# Fitting a nanobody to the helices and loops of an antitoxin domain

How does a binder hold on to a surface where hydrocarbon and charge lie side by side? Covering leucines and valines is usually favorable, but covering their polar neighbors strips away water whose hydrogen bonds need replacing. That was the problem posed by our target, an antitoxin Xre/MbcA/ParS-like toxin-binding domain-containing protein from Actinomycetota.

The target sequence, possibly a single domain, was: MSTQSTIARGDLRAYEESVRLATPELVERLRDLLGAKLVAYLGSVQETRAVRQWADVDDARTPSTDVVNRLRMAYRIAALLRGKDSAAVVQAWFQGMNPRLDDVAPARLLREGDLEQVGPSILAAARAFAAAG

The starting nanobody, 121 residues long, was: DVQLQESGGGSVQAGGSLTLSCTASGLTYRIYIMGWYRQAPGKERELIATILRSGIANYKDSVQGRFIITRDNTGDNTKSTVTLQMNRLKPEDTAVYYCNTFELGSKTTTWGQGTRVTVSS

Predicted complex (target, then binder):
Amino acid sequence: MSTQSTIARGDLRAYEESVRLATPELVERLRDLLGAKLVAYLGSVQETRAVRQWADVDDARTPSTDVVNRLRMAYRIAALLRGKDSAAVVQAWFQGMNPRLDDVAPARLLREGDLEQVGPSILAAARAFAAAG
Amino acid sequence: DVQLQESGGGSVQAGGSLTLSCTASGLTYRIYIMGWYRQAPGKERELIATILRSGIANYKDSVQGRFIITRDNTGDNTKSTVTLQMNRLKPEDTAVYYCNTFELGSKTTTWGQGTRVTVSS
């Protein structure tokens, strides 16, 4: 199995999960991958209590559609990278300045960018990282 | 304020080439992502290419391999010129083409006025 084939299959699985999961489970799994603080940052909230409330199936505190879309993209990326690297490495990747992304951290682009414009660039950077390792 | 000047549109036969240019001026130290969009008659505007300050580009599948976007930053990064080289043009590429900038942080988008491209069969 080539490195490119393994990454492509991992990305497909991550994409399918990101589309299939309901918001509470998406947030729960994303929190397990990235930690509550990083999920709060991605969701443009200051406190991790909001993240806990998003993940609570019994208390339907749903983020905006825009935030949900950003969290789905973050999940797709995090799940792809987690297939090859530890959670700590994945979290460091999201937060570090990335030369493939104009020296902007992937988490900042996911939070602040026009997702249609930057999403493909962030995915390409993630695939490059997965391939290098 | 960011201002955009587009040029290079026109008419061409199928299989031909055109080059579009977009100069953004009034840029600051902030990060600006630039892109080309197009709008065919009766259709919604669609993103076809995106380019980062560093020159890293992404393309919509329908133009991948035929269109090349490049970016040249000048004037202490107060200006950027983005070029879209369009090759092997098809009648389906007929549209008004728009350049834009997106300022990271402020989330401010500035649009060009558009330049028409007509590809005749």

Every structure and outcome here was computed, and none was measured. Residues are numbered sequentially along each chain, without an antibody numbering scheme.

In the starting model, the binder's CDR2 lay along the target loop from Arg100 to Asp102, while CDR3 covered the region around target Leu109 and Glu112. Framework and loop residues gathered around the target's helical Gln117. Each variant was made from, and compared with, the best design so far, which we will call the incumbent.

## 1. N58I and G105Y

With N58I in CDR2 and G105Y in CDR3, predicted affinity was far lower. Binder Asn58 had rested against target Pro120 and hydrogen-bonded to Ser121, while binder Gly105 had only grazed target Arg108 and Glu112. Isoleucine could not supply that hydrogen bond, and tyrosine needed much more room. Either might have mattered, but the variant could not be placed reliably, and the starting design stayed.

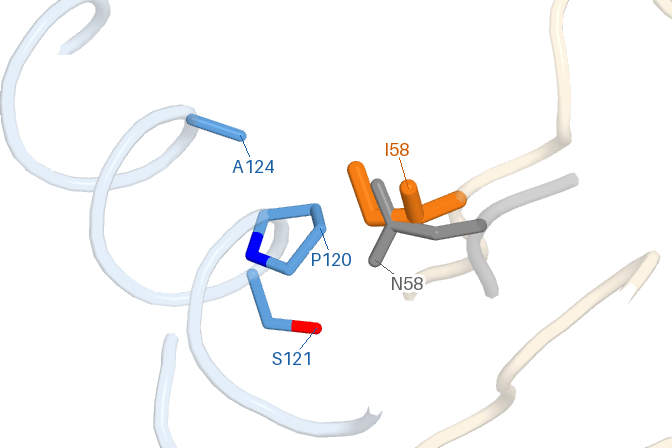
N58I is shown near target Pro120, Ser121 and Ala124, with the old side chain gray, the new one orange and target residues blue. Throughout, dashed lines are the polar contacts of just the one model drawn; the text counts only contacts that most of the models share.

## 2. R53H

The CDR2 substitution R53H was predicted to bind worse and was dropped. Binder Arg53 had hydrogen-bonded to target Asp102 through its own backbone, and its side chain had reached the backbone of that same aspartate. Histidine kept only the bond from the binder's backbone, suggesting that arginine's long reach had been useful.

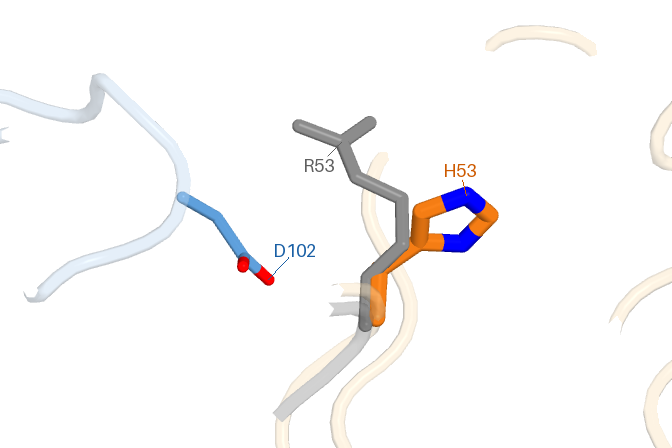
R53H is shown beside target Asp102.

## 3. L104I

Predicted affinity decreased with L104I in CDR3. Binder Leu104 had nestled among target Val104, Arg108, Leu109 and Glu112, whereas isoleucine met only Leu109. These side chains are isomers, so the likely issue was shape: branching closer to the backbone seemed to cover less of the patch. Leucine stayed.

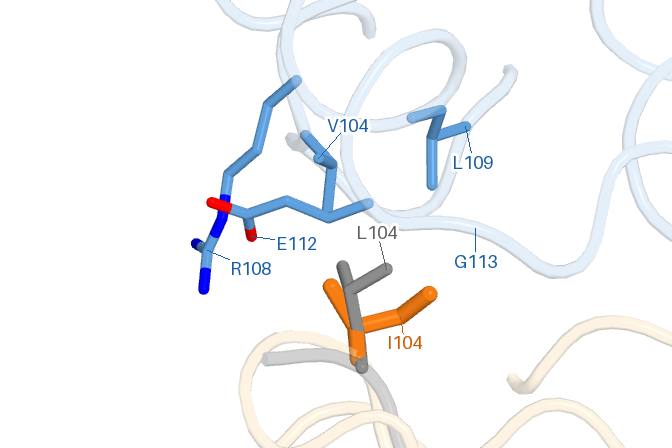
L104I appears with target Val104, Arg108, Leu109, Glu112 and Gly113.

## 4. T50Y and I56L

Pairing T50Y with I56L, both in CDR2, brought a large predicted loss, and the pair was discarded. Binder Thr50 had lain against target Gln117, and binder Ile56 against target Arg100. No dependable binding geometry emerged for the variant. An aromatic ring might have crowded the glutamine, although this comparison could not separate the substitutions.

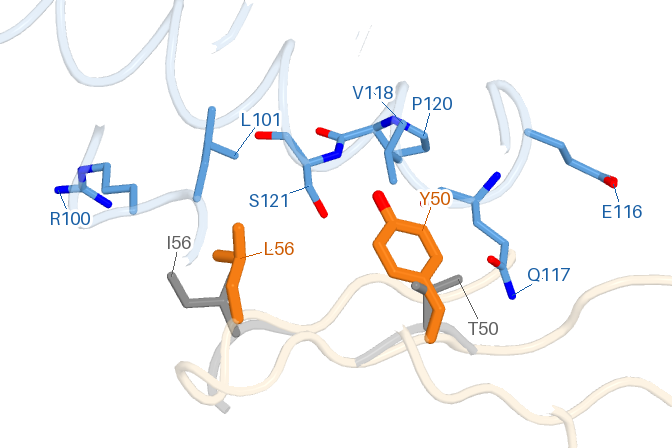
I56L and T50Y are overlaid on the earlier design's pose, with target Arg100, Leu101, Glu116, Gln117, Val118, Pro120 and Ser121.

## 5. M34L

In CDR1, M34L lowered predicted affinity. Binder Met34 had only brushed target Gln117, and leucine made no consistent contact, so the interface offered little explanation. This position usually points into the nanobody's core, where a change of shape might have shifted its neighbors. Methionine was retained.

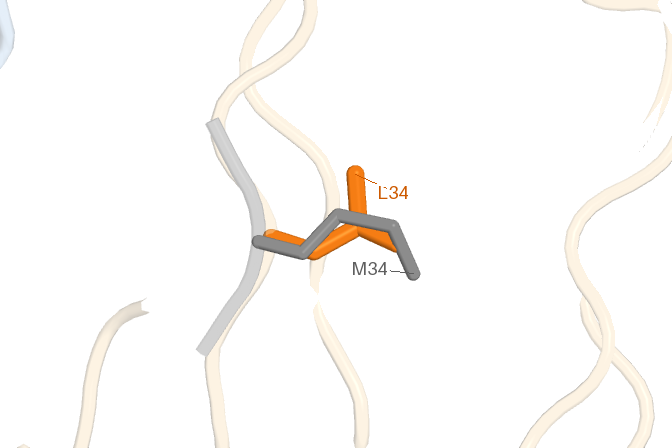
M34L is shown with no target residue near enough to draw.

## 6. G35E

The variant carrying G35E, also in CDR1, was predicted to bind far worse. Binder Gly35 had been just within reach of target Gln117, and with glutamate the complex could not be modelled with confidence. The new side chain may have lacked room, and burying its charge could have added a cost. The incumbent stood.

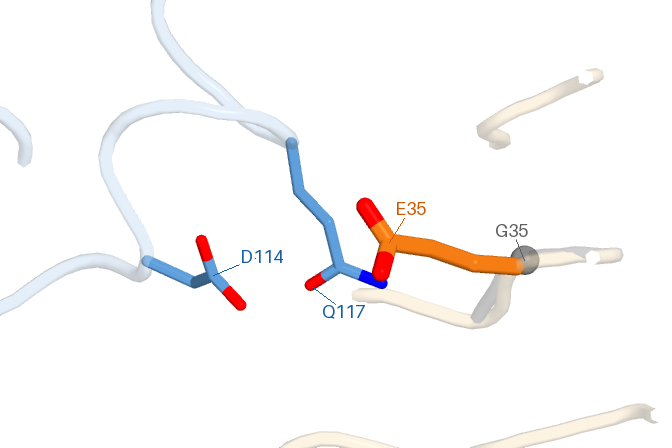
G35E is superimposed on the earlier design's pose, beside target Asp114 and Gln117.

## 7. I33W

I33W in CDR1 gave a predicted loss and was set aside. Binder Ile33 had packed against target Gln117 and Val118; tryptophan kept these partners and also reached Leu109 and Ser121. So a wider footprint was no guarantee of improvement. The contacts alone did not explain the result, though accommodating the large ring may have strained the fit.

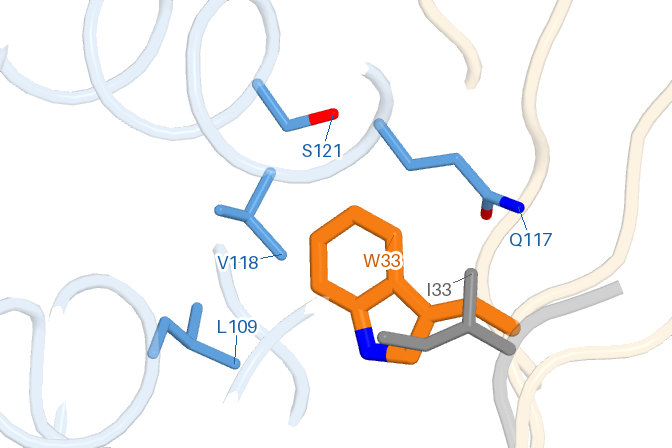
I33W appears among target Leu109, Gln117, Val118 and Ser121.

## 8. T50M

With T50M alone in CDR2, predicted affinity decreased sharply. Methionine lay against target Gln117 just as threonine had, so no lost partner accounted for the drop. Taken with the earlier variant containing T50Y, this suggested that the space beside the glutamine suited a compact side chain. Binder Thr50 remained.

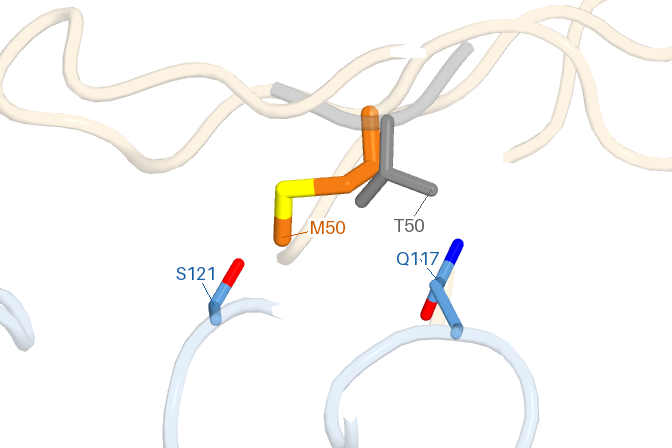
T50M is shown with target Gln117 and Ser121.

## 9. G35L

Back in CDR1, G35L produced a large predicted loss and was rejected. Where glycine had lightly touched target Gln117, leucine left the binder without a trustworthy placement. Notice that a charged and a nonpolar replacement had now fared alike. The simplest inference was that this position needed glycine's small size or its backbone freedom.

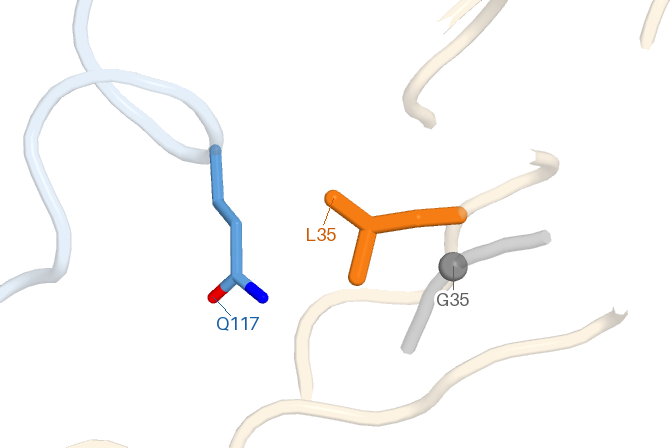
G35L is shown next to target Gln117.

## 10. R53K and F102M

Combining R53K in CDR2 with F102M in CDR3 left predicted affinity lower. Lysine, like histidine before it, kept its backbone bond to target Asp102 but lost the side-chain bond. Methionine covered target Gly113 and Asp114, as binder Phe102 had. The missing hydrogen bond or the exchange of a rigid ring for a flexible chain could have been responsible, and neither substitution was kept.

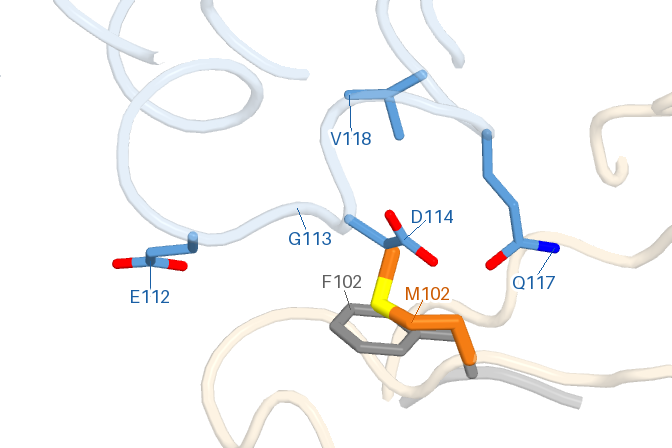
F102M appears with target Glu112, Gly113, Asp114, Gln117 and Val118.

## 11. I33V and R53L

With I33V in CDR1 and R53L in CDR2, the nanobody was predicted to bind far worse, so the incumbent continued. Valine shortened the side chain that had met target Gln117 and Val118, and leucine lacked arginine's donors for the backbone of target Asp102. The modelled arrangement was too uncertain to show new contacts, and each substitution's share remained unknown.

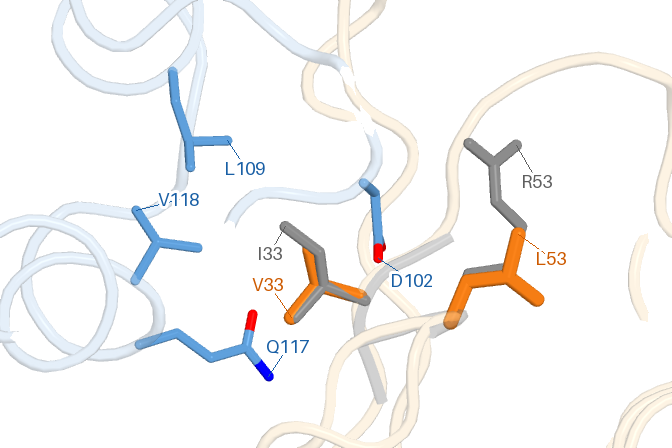
I33V and R53L are shown with target Asp102, Leu109, Gln117 and Val118.

## 12. N58H and K107D

N58H in CDR2 and K107D in CDR3 left predicted affinity essentially unchanged. Histidine preserved the contact with target Pro120 and the hydrogen bond to Ser121, and also leaned against that serine. Aspartate removed a positive charge near target Arg70 but nearly lost touch with target Glu112, which binder Phe102 now contacted. These effects may have cancelled, or each may have been small. The pair was not adopted.

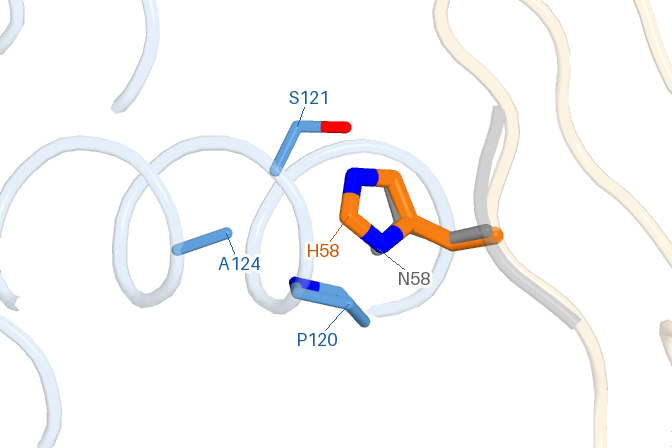
N58H is shown beside target Pro120, Ser121 and Ala124.

## 13. I56L and F102Y

Together, I56L in CDR2 and F102Y in CDR3 increased predicted affinity, and this variant became the incumbent. Binder Tyr102 still covered target Gly113 and Asp114, and added a hydrogen bond to the backbone of Glu112. Binder residue 56 moved its contact from target Arg100 to Ser121. A hydroxyl satisfying a backbone group without sacrificing the ring was an attractive explanation, but neither substitution was tested alone.

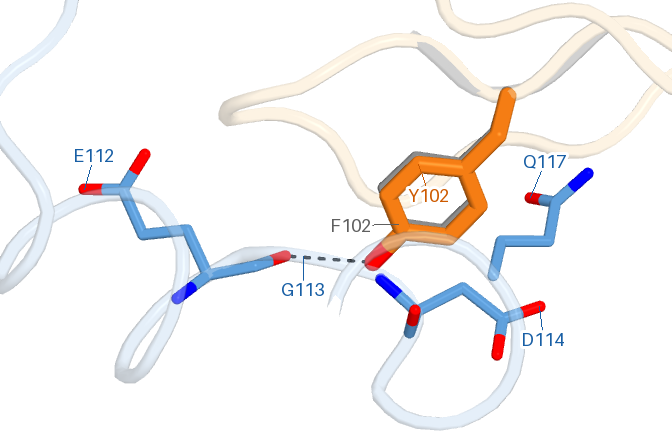
F102Y appears with target Glu112, Gly113, Asp114 and Gln117.

## 14. G105S

Adding G105S in CDR3 yielded a predicted gain and was carried forward. In the incumbent, binder Gly105 had made a backbone hydrogen bond to target Glu112; serine bonded to target Arg108 instead. Its small hydroxyl plausibly suited this charged stretch of helix. The much larger tyrosine had been tried here only alongside N58I, so a size limit remained conjecture.

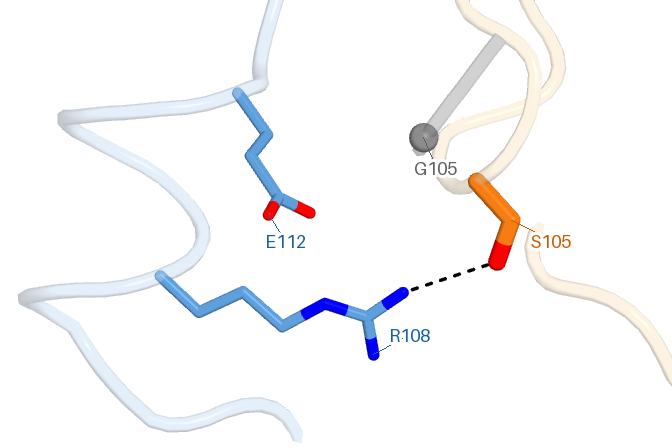
G105S is shown with target Arg108 and Glu112.

## 15. L56R

Predicted affinity was higher with L56R in CDR2, making this the new incumbent. Leucine had touched target Ser121, whereas arginine lay against target Arg100 despite their like charges. Arginines can stack their flat guanidinium groups, which may have made that tolerable.

Elsewhere, binder Tyr32 gained a hydrogen bond to the backbone of target Leu101 and contacts with Val104 and Leu109. Binder Ile31 left target Val104, and binder Tyr37 lost its hydrogen bond to target Gln117. The benefit may therefore have come partly from CDR1 settling differently.

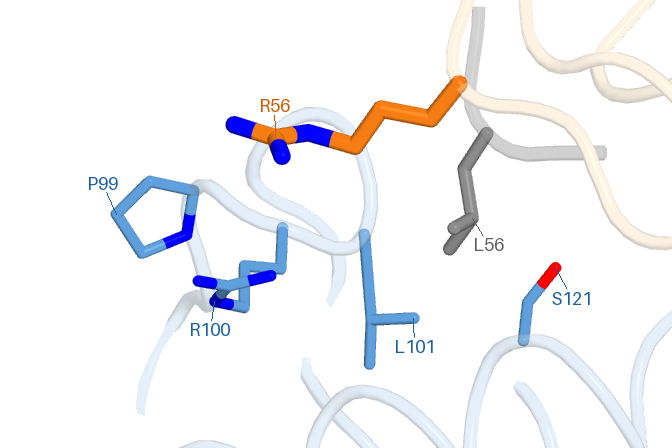
L56R appears near target Pro99, Arg100, Leu101 and Ser121.

## 16. Y32W and R56T

Y32W in CDR1 with R56T in CDR2 was predicted to bind worse, and the incumbent held. Binder Tyr32 had hydrogen-bonded to the backbone of target Leu101 and sat among Leu101, Val104, Leu109 and Val118; tryptophan found no lasting contact. Threonine traded packing against target Arg100 for a hydrogen bond to its backbone.

Binder Ile31 regained target Val104, but binder Leu104 lost it, and binder Tyr37 parted from target Gln117. Vacating the tyrosine's hydrophobic patch seemed a likely cost, although the substitutions were not separated.

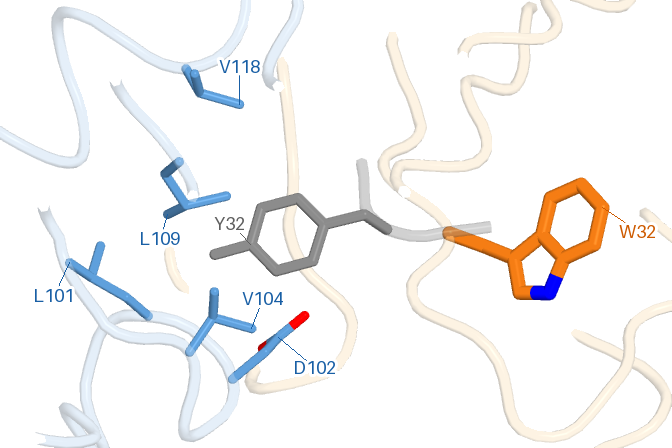
Y32W is shown with target Leu101, Asp102, Val104, Leu109 and Val118.

## The resulting design

The best design overall was variant 15, which differed from the start by I56R, F102Y and G105S. It was predicted to bind far better than the starting nanobody, with a confidently modelled interface.

Its sequence was: DVQLQESGGGSVQAGGSLTLSCTASGLTYRIYIMGWYRQAPGKERELIATILRSGRANYKDSVQGRFIITRDNTGDNTKSTVTLQMNRLKPEDTAVYYCNTYELSSKTTTWGQGTRVTVSS

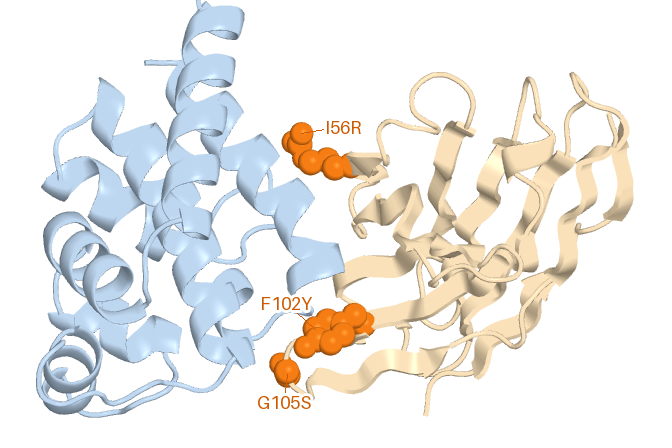
The whole final complex is shown with the target pale blue, the binder pale orange and the side chains that differ from the start as orange spheres.

## What this target wants from a binder

The predictions favored a close fit around target Gln117, supplied by binder Ile33, Tyr37, Leu47 and Thr50, with a hydrogen bond from Asn100. On the hydrophobic patch around target Val104 and Leu109, they favored binder Leu104 and Tyr32, whose hydroxyl could also reach the target backbone.

Around those contacts, the preferred design placed polar groups. The backbone of binder Arg53, together with Ser54, held target Asp102, and binder Asn58 bonded to target Ser121, a role histidine also appeared able to fill. In CDR3, Tyr102 offered a hydroxyl to the backbone of target Glu112, and Ser105 offered one to target Arg108. Arginine was preferred at binder position 56, even beside a like charge. It also fared best at 53, although its side-chain bond was absent from the final model.

What the predictions discouraged was added bulk near target Gln117, at binder positions 33, 35 and 50, along with seemingly mild changes of shape such as M34L and L104I. They favored keeping that center compact and adding hydrogen-bonding groups where the target already had a partner within reach.